The chemical problem at this site is its mixed surface. Helical turns and loops put glutamines, small alanines and exposed greasy side chains close together, with both acidic and basic groups nearby, so a binder has to cover nonpolar surface without stranding polar groups. The target is the tail collar domain from Rivihabitans pingtungensis, and the binder is an antibody Fv. All structures and binding effects here come from computation rather than measurement.

Target: MEAFIGTIMPWAGNYVPQGWLACDGATYSFMQQSQFQALYAVIGNTYGGSSAAQTFAVPDLRGRVPMGAGNALRPGTVTTLSVGAGTTQLPALAVNYIICYNGLFPMRDD

Starting Fv: VH: EVKLVESGEGLVKPGGSLKLSCAASGFKLKFHSMSWVRQTPEKRLDWVAYIFLDDSFIYYADTVKGRFTISRDNARNTLYLQMSSLKSEDTAMYYCTRSEFVRTGVILDVWGTGTTVTVSS VL: DIVMTQSQKFMSTSVGDRVSVTCKASQNVGKWIAWYQQKSGQSPKVVIYSASKRHSGVPDRFTGSGSGTDFTLTISNVQSEDLAEYFCHQFFTGPSTFGGGTKLEIK

Predicted starting complex, target first:
Amino acid sequence: MEAFIGTIMPWAGNYVPQGWLACDGATYSFMQQSQFQALYAVIGNTYGGSSAAQTFAVPDLRGRVPMGAGNALRPGTVTTLSVGAGTTQLPALAVNYIICYNGLFPMRDD
Amino acid sequence: EVKLVESGEGLVKPGGSLKLSCAASGFKLKFHSMSWVRQTPEKRLDWVAYIFLDDSFIYYADTVKGRFTISRDNARNTLYLQMSSLKSEDTAMYYCTRSEFVRTGVILDVWGTGTTVTVSS
Amino acid sequence: DIVMTQSQKFMSTSVGDRVSVTCKASQNVGKWIAWYQQKSGQSPKVVIYSASKRHSGVPDRFTGSGSGTDFTLTISNVQSEDLAEYFCHQFFTGPSTFGGGTKLEIK
């Protein structure tokens, strides 16, 4: 099954599949690592890196919950959510998140 | 219909300058990475210059760095190559090309008709 | 820079034959290879991408194979219109580079 470049998904496998990167905040050079240019075209520097240094970063989802972005919380914003008094805990299960760098390019209407 | 048409052919002396243009139709230039590729008289294809789709980076072959400038005017849907300090080795057919991201690759999916640059004394 | 080598500069064949054009990369490029066809007096056009995928409109007789460093473009049932020069191209590592070309002649 083909995924669009830039797709993020939870992943339970014990290795990152070919064509995907771990969402661990890593920085990549889109000049030196030309295979990542398509991912850069989709996500830009939204999650880090610098176009001046010819780099970009993938999202860092380790220890974080992805949430819907909008005008109040722009894509790439790192925030914390307030919950009740300090004794409240939510059960959670850690899974890896991966992002597609080799798949279908999401075409814009020209 | 998608097409690219180069213009600006010329015969120039060594040290001279020339500006090539590439008119794009059928697609918006701003959404695509673009390249200039040249073909020598010996028929070798040499990549010359690359401009990323949001202009965030521009890259030149070492043989032309400092002498050539790639640019574009998205409002006019036109790509340019400004050439200066021309050498006889720059003699070639110059093609404007559009890059397309495909699974496991980048291809030059649209090529112009080419424009000839001749550098001789 | 990755050097793309097409060891055969010229190949002769006959209509109906099967011909294979080879290309070798100086380092592993996975499947990040495309093949371009250039007929006399025309601009190059892509025929194969991702080592083995036919571009839109390319006849089924064109097939690509290989991975890593060794790649082959195969034309089965060669037709007179297949008279062209064929170039391999990598865009795995910048700068992107072309092979020196293989000119296919039909006897």
């Amino acid at each position: 099954m083909e995924a669009f470049i830039g797709t993020i998904m939870p992943w339970a496998g014990n290795y990152v599949p070919q064509g995907w990167l771990a969402c661990d905040g890593a920085t990549y050079s889109f000049m030196q690592q030309s295979q990542f240019q398509a991912l850069y075209a989709v996500i830009g520097n939204t999650y880090g890196g610098s176009s001046a240094a010819q780099t970009f970063a993938v999202p860092d989802l380790r220890g974080r919950v992805p949430m819907g972005a909008g005008n109040a919380l722009r894509p790439g914003t790192v925030t914390t959510l307030s919950v009740g008094a300090g004794t409240t805990q939510l059960p959670a299960l850690a899974v890896n998140y991966i992002i597609c760098y080799n798949g279908l390019f999401p075409m814009r209407d020209d | 219909e998608v097409k690219l048409v180069e213009s600006g052919e010329g015969l120039v002396k060594p040290g001279g300058s020339l500006k090539l243009s590439c008119a794009a139709s059928g697609f918006k230039l701003k959404f695509h990475s673009m390249s200039w590729v040249r073909q020598t008289p010996e028929k070798r294809l040499d990549w010359v210059a690359y401009i990323f789709l949001d202009d965030s980076f521009i890259y030149y072959a070492d043989t032309v760095k400092g002498r050539f400038t790639i640019s574009r005017d998205n409002a006019r849907n036109t790509l340019y190559l400004q050439m200066s300090s021309l050498k006889s080795e720059d003699t070639a057919m110059y093609y404007c090309t559009r890059s397309e991201f495909v699974r496991t690759g980048v291809i030059l999916d649209v090529w112009g008709t080419g424009t000839t640059v001749t550098v001789s004394s | 820079d990755i050097v793309m080598t097409q060891s055969q500069k010229f190949m002769s064949t006959s209509v109906g034959d099967r011909v294979s054009v080879t290309c070798k990369a100086s380092q592993n490029v996975g499947k990040w290879i495309a093949w371009y066809q250039q007929k006399s007096g025309q601009s190059p056009k892509v025929v194969i991408y991702s080592a083995s995928k036919r571009h839109s409109g390319v006849p089924d007789r064109f097939t690509g194979s290989g991975s890593g460093t060794d790649f082959t473009l195969t034309i089965s049932n060669v037709q007179s219109e297949d008279l062209a020069e064929y170039f391999c191209h990598q865009f795995f590592t910048g700068p992107s580079t072309f092979g020196g070309g293989t000119k296919l002649e039909i006897k």

HC and LC mark the binder's heavy and light chains, and residues without either label belong to the target. Numbering runs sequentially along each chain. Each mutant is built on the running best and compared with it.

## Mutant 1: HC T104→V

The HC T104→V variant is predicted to bind the target worse than the starting design. In CDR-H3, HC T104 hydrogen-bonds to target N102 through both its backbone and its side chain. Valine has nearly the same shape but a methyl in place of the hydroxyl, and the mutant cannot be placed reliably on the target. The hydroxyl probably matters, so threonine stays.

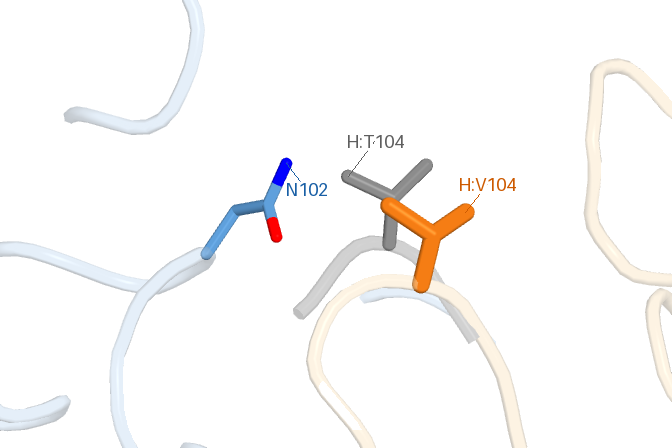
HC T104→V beside target N102, with the old side chain in gray, the new one in orange and target residues in blue. In every panel, a dashed line is a polar contact in that particular model; the description keeps to bonds found in a majority of the models.

## Mutant 2: HC F31→N

In simulations of the complex, the HC F31→N variant is predicted to bind more favorably than the running best. The CDR-H1 phenylalanine simply rests against target R108. Asparagine keeps that contact and adds hydrogen bonds to the D109 backbone and to D110. A small amide seems to suit this charged tail better than a ring does, even though HC S56 loses its hydrogen bond to Y40. This becomes the running best.

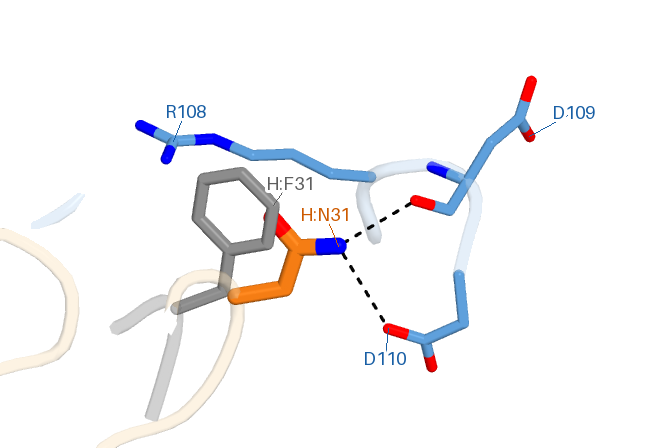
HC F31→N with target R108, D109 and D110.

## Mutant 3: HC Y59→F/HC F101→L/LC F92→Y

What HC Y59→F/HC F101→L/LC F92→Y does, basically, is sharply reduce predicted binding. In the running best, HC Y59 lies against M31, HC F101 covers Q37, A38, A41 and F105, and LC F92 hydrogen-bonds to S34 while leaning on Q35. The mutant has no dependable binding geometry. Shrinking HC F101 looks like the biggest disturbance, but this combination cannot assign blame. None of it is kept.

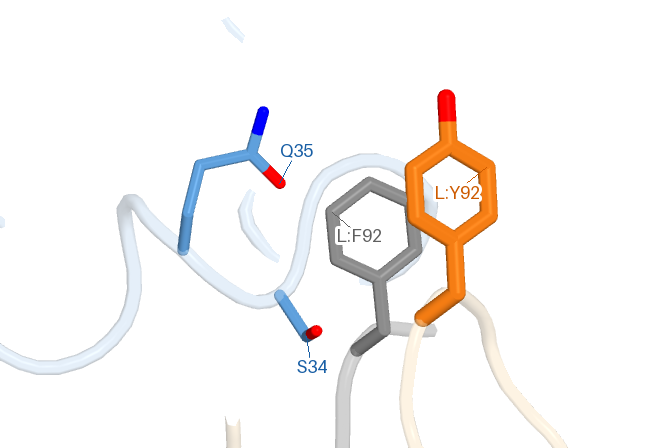
LC F92→Y with target S34 and Q35.

## Mutant 4: HC V106→I/LC F92→Y/LC T93→R

Compared with the running best, HC V106→I/LC F92→Y/LC T93→R produces tighter predicted binding. HC V106 has no lasting target contact, whereas the longer isoleucine reaches S34 and Q37. In CDR-L3, LC T93 only grazes the target, while arginine lies along Q32 and hydrogen-bonds to its backbone. LC Y92 keeps the backbone-to-backbone bond with S34 and the Q35 contact, but drops another bond to S34.

HC R103 also loses a bond to the N102 backbone, and LC F91 loses touch with Q37. The added reach plausibly outweighs these losses, though no single mutation can take the credit. All three carry forward.

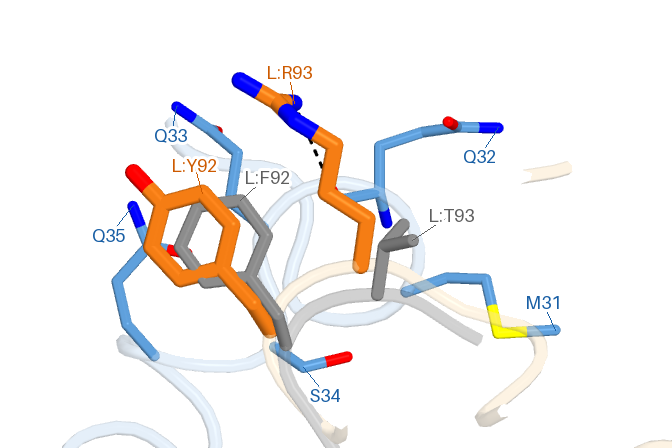
LC F92→Y and LC T93→R with target M31 through Q35.

## Mutant 5: HC F57→T/LC Y92→L/LC R93→K

The HC F57→T/LC Y92→L/LC R93→K variant is expected to bind about as well as the running best. Threonine at HC 57 still touches F30 and M31. Leucine at LC 92 preserves the backbone pairing and the Q35 contact and adds a bond to S34, while lysine at LC 93 gives up the bond to Q32.

Elsewhere, HC Y50 gains contact with M31 and HC D54 bonds to Y40, but LC G94 loses its bond to S34. Gains and losses may simply cancel. The running best is unchanged.

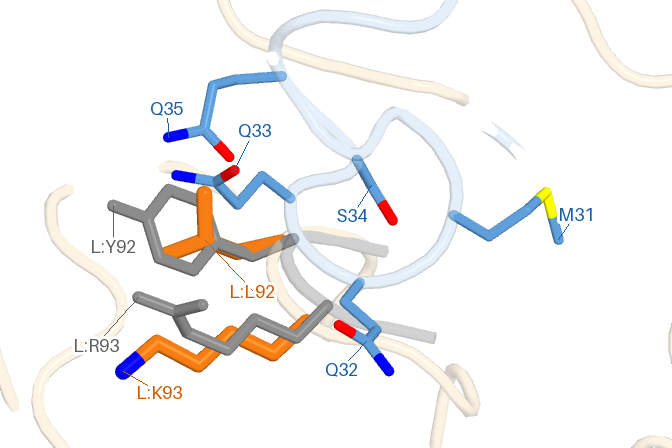
LC Y92→L and LC R93→K with target M31 through Q35.

## Mutant 6: HC H32→Y

In the modelled complex, the HC H32→Y variant is predicted to bind less favorably than the running best. Histidine hydrogen-bonds to D110, while the longer tyrosine settles against M107 instead. Neighboring HC N31 loses its bond to the D109 backbone, and LC G94 loses its bond to S34. The new greasy contact apparently does not pay for the disturbed polar network, so histidine stays.

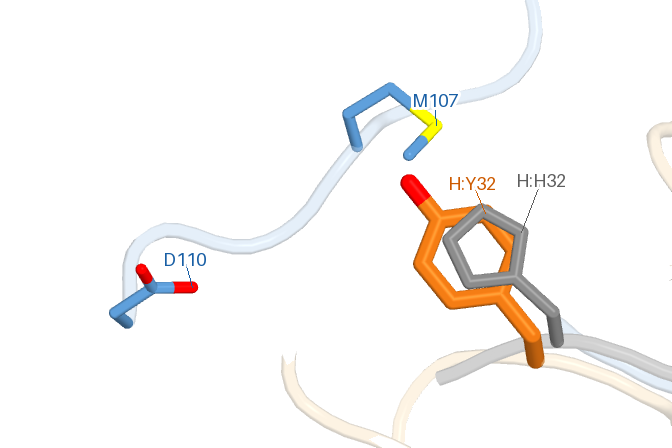
HC H32→Y with target M107 and D110.

## Mutant 7: LC R93→P

The predicted effect of LC R93→P is a large drop in binding. The contact and hydrogen bond with Q32 disappear, and proline only brushes S34. Farther off, HC Y50 loses its bond to Q37 and HC T104 loses its bonds to N102, with only packing gained at HC T104 and HC H32.

The lysine in mutant 5 also lacks the Q32 bond, at no net cost in that combination. So the likelier problem is proline constraining a backbone whose neighbors bond directly to the target. Arginine is retained.

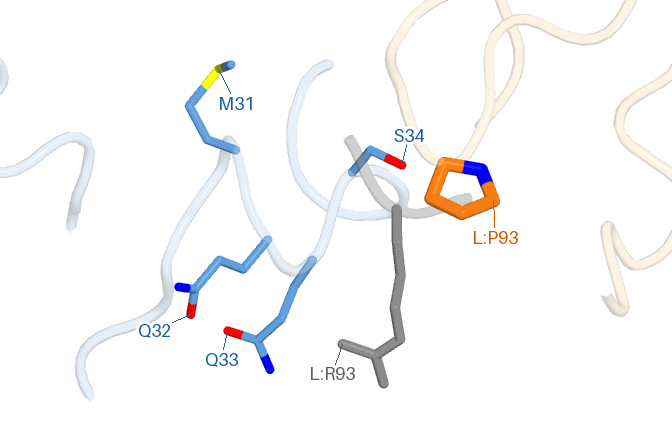
LC R93→P with target M31 through S34.

## Mutant 8: HC S99→T

Set against the running best, HC S99→T gives tighter modelled binding. Neither residue makes a persistent target contact from this spot at the base of CDR-H3, so the contacts do not explain the gain. A beta-branched side chain might steady the loop, but that is a guess. Threonine carries forward.

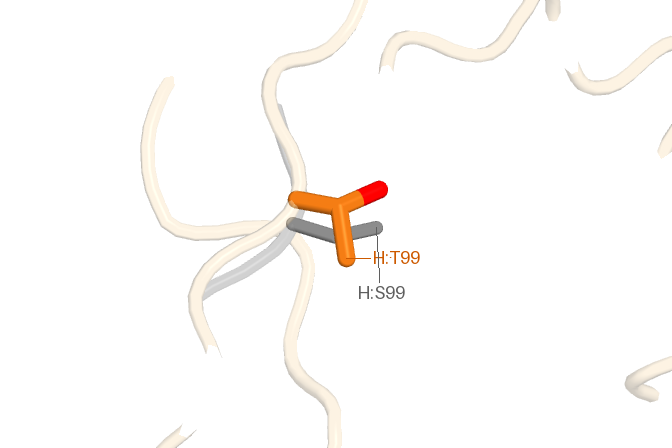
HC S99→T, with no target residue close enough to be drawn.

## Mutant 9: HC S56→Y

The HC S56→Y variant probably binds worse, going by the prediction. The CDR-H2 serine sits lightly against Y40 and S51, and tyrosine finds no stable contact at all. HC R103 regains its bond to the N102 backbone, but that does not rescue the mutant. The contacts say little about why, though the ring may just be bulk with nowhere useful to go. Serine stays.

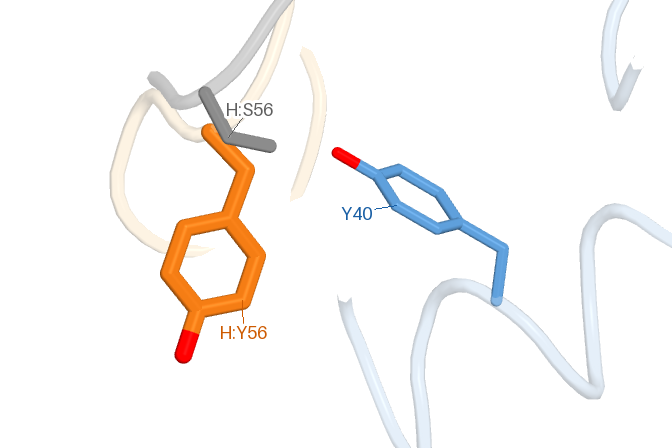
HC S56→Y with target Y40.

## Mutant 10: HC F27→L/HC F52→Y/LC F91→E

In simulations, the HC F27→L/HC F52→Y/LC F91→E variant is computed to bind far less favorably than the running best, and its position on the target is uncertain. Beforehand, HC F27 skims D110, HC F52 sits on Q37, Y40 and A41, and LC F91 rests against S34. Putting a hydroxyl and a carboxylate where plain rings meet the helix could carry a heavy desolvation cost, but the three effects cannot be separated. All are dropped.

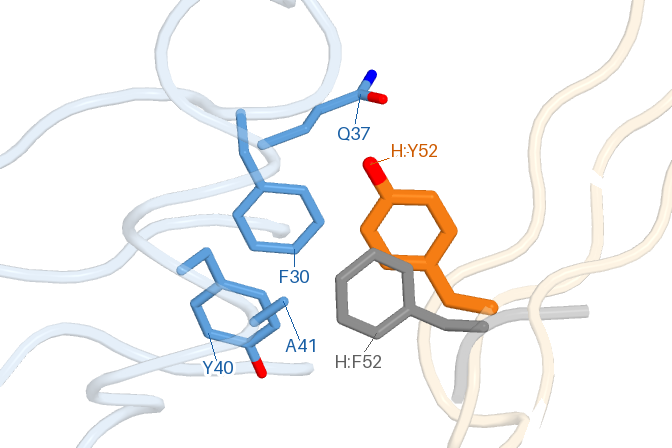
HC F52→Y with target F30, Q37, Y40 and A41.

## Mutant 11: HC R103→S

What HC R103→S does is reduce predicted binding. The CDR-H3 arginine lies against target E2 and forms a salt bridge with it. Serine still hydrogen-bonds to E2, but offers neither the charge nor the long contact surface, and HC Y50 loses its packing against Q37. A neutral hydrogen bond seems a poor substitute for the ion pair, so arginine stays.

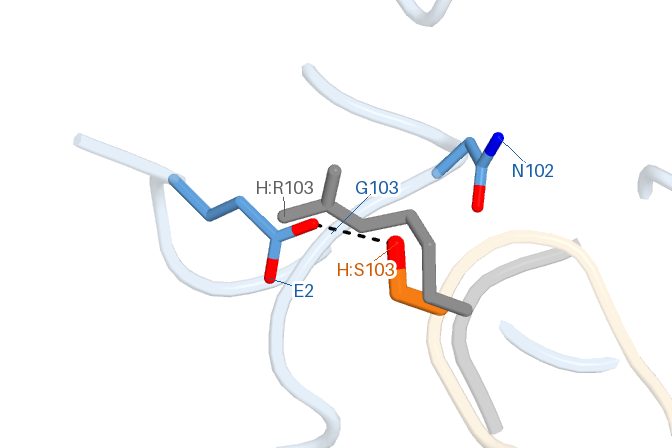
HC R103→S with target E2, N102 and G103.

## Mutant 12: HC E100→S/HC T104→I/HC I106→W

Relative to the running best, HC E100→S/HC T104→I/HC I106→W produces much looser predicted binding, with no trustworthy arrangement of the complex. HC E100 has only a glancing contact with M107 to lose. However, isoleucine at HC 104 removes the same hydroxyl as mutant 1, and tryptophan at HC 106 may be too large for the space beside S34 and Q37. Any of these could contribute, and none is kept.

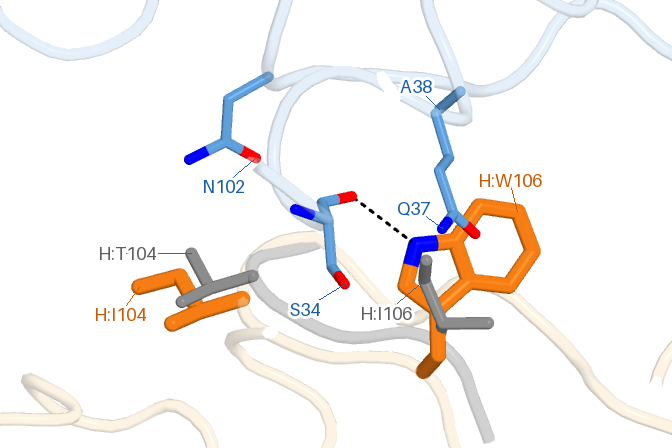
HC I106→W and HC T104→I with target S34, Q37, A38 and N102.

## Mutant 13: HC L53→R

The HC L53→R variant is predicted to bind much worse. The CDR-H2 leucine makes only light contact with A41. Arginine reaches F105, but also brings its positive charge close to target R108. Repulsion is the likely explanation, perhaps along with the cost of putting a charge against a nonpolar patch. Leucine stays.

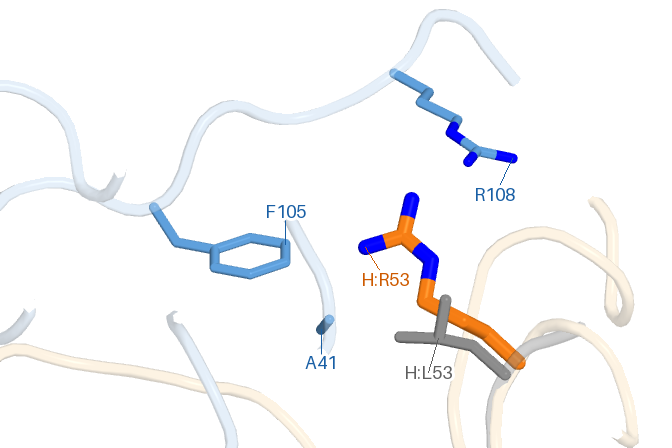
HC L53→R with target A41, F105 and R108.

## Mutant 14: HC F57→L/HC F101→L/LC G94→R

From simulations of the complex, the HC F57→L/HC F101→L/LC G94→R variant is expected to bind far less favorably than the running best, and it has no well-defined placement. Before mutation, HC F57 covers F30, M31 and Q54, HC F101 covers Q37, A38 and F105, and LC G94 pairs backbone to backbone with M31. Arginine could crowd that close approach, but HC F101→L, shared with mutant 3, is also a suspect. The set is discarded.

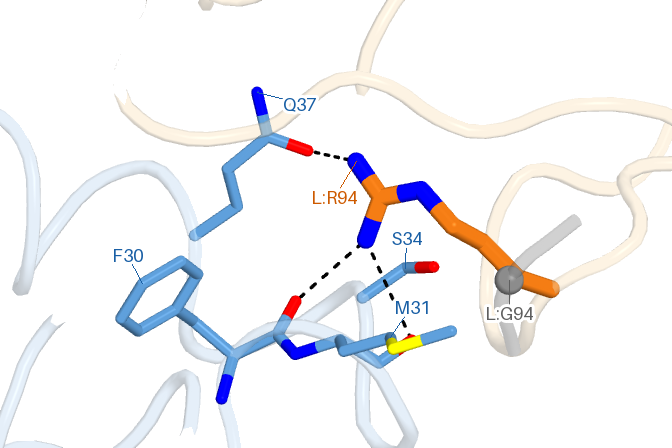
LC G94→R with target F30, M31, S34 and Q37.

## Mutant 15: HC F101→L

What HC F101→L does on its own is greatly reduce predicted binding, again leaving no reliable model of the complex. The phenylalanine spans helical Q37 and A38 and the loop residue F105. Leucine is hydrophobic too, but presumably lacks the broad, flat face needed to bridge them. This mutation could be enough to explain mutants 3 and 14, so those say little about their other mutations. Phenylalanine stays.

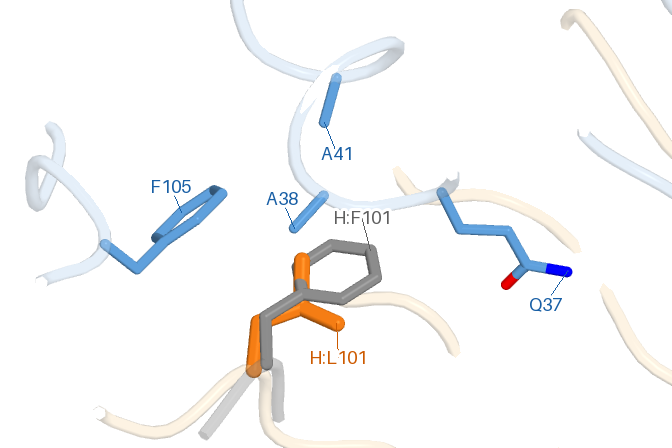
HC F101→L with target Q37, A38, A41 and F105.

## Mutant 16: HC F52→M

Compared with the running best, HC F52→M yields tighter computed binding. Methionine keeps the ring's contacts with Q37, Y40 and A41 and also reaches F30. A flexible nonpolar chain probably follows this uneven surface better than a rigid ring does. It carries forward.

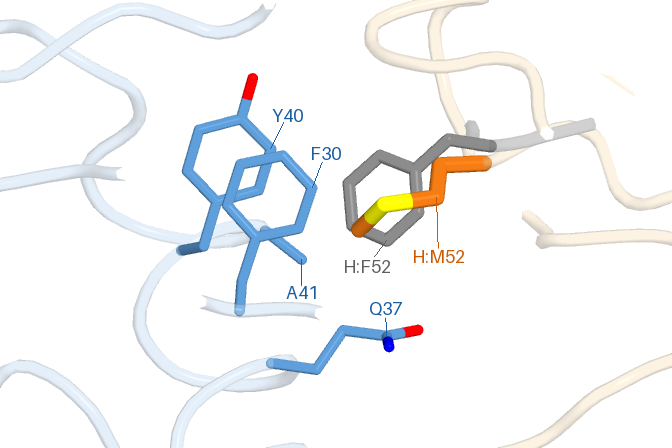
HC F52→M with target F30, Q37, Y40 and A41.

## Mutant 17: LC S96→F

The LC S96→F variant is expected to bind worse. The CDR-L3 serine has no regular target contact, and phenylalanine reaches M31. LC W32 gains contact with S34, and the LC F91 and LC Y92 backbones gain bonds to it. But HC M52 loses Q37, HC I106 loses S34, and LC Y92 loses Q35. The ring seems to shift the interface at the expense of existing packing, so serine stays.

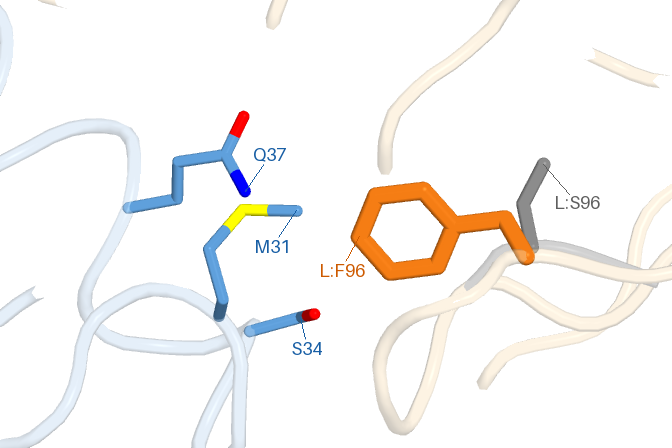
LC S96→F with target M31, S34 and Q37.

## The overall best

The best design is mutant 16, which carries HC F31→N/HC F52→M/HC S99→T/HC V106→I/LC F92→Y/LC T93→R. It is predicted to bind far better than the starting Fv, with a confidently modelled interface.

Final Fv: VH: EVKLVESGEGLVKPGGSLKLSCAASGFKLKNHSMSWVRQTPEKRLDWVAYIMLDDSFIYYADTVKGRFTISRDNARNTLYLQMSSLKSEDTAMYYCTRTEFVRTGIILDVWGTGTTVTVSS VL: DIVMTQSQKFMSTSVGDRVSVTCKASQNVGKWIAWYQQKSGQSPKVVIYSASKRHSGVPDRFTGSGSGTDFTLTISNVQSEDLAEYFCHQFYRGPSTFGGGTKLEIK

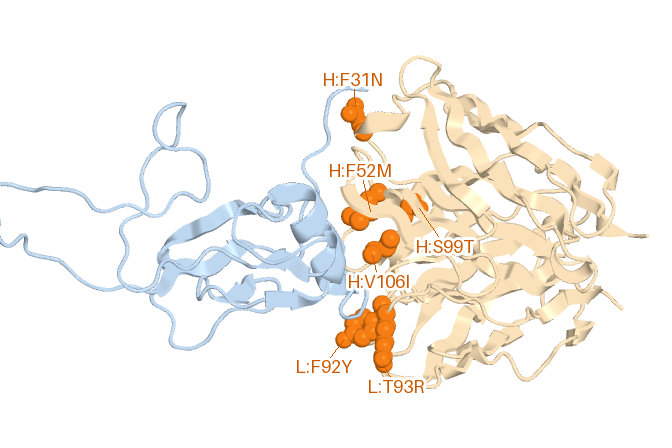
The whole final complex, with the target in pale blue, the binder in pale orange and side chains that differ from the start as orange spheres.

## What this target wants

The predictions favor shape-matched nonpolar side chains over the target's Q37 to A41 helix and the adjacent F30 and F105. That means an aromatic ring at HC 101, a flexible methionine at HC 52 and an uncharged leucine at HC 53. Isoleucine at HC 106 fits beside S34 and Q37, though its support comes only from a combination.

Around that patch, they favor specific polar partners: HC N31 and HC H32 for the D109 and D110 tail, HC R103 for E2, and the hydroxyl of HC T104 for N102. CDR-L3 holds the M31 to S34 stretch largely through its backbone at LC 92 and LC 94, and side chains at LC 92 and HC 57 appear more negotiable. Threonine is preferred at HC 99, for reasons the contacts do not reveal.

The modelling argues against a positive charge at HC 53 near R108, proline at LC 93, leucine at HC 101, and large rings at HC 32, HC 56 or LC 96. A new contact seems to help only when the surrounding fit largely survives it.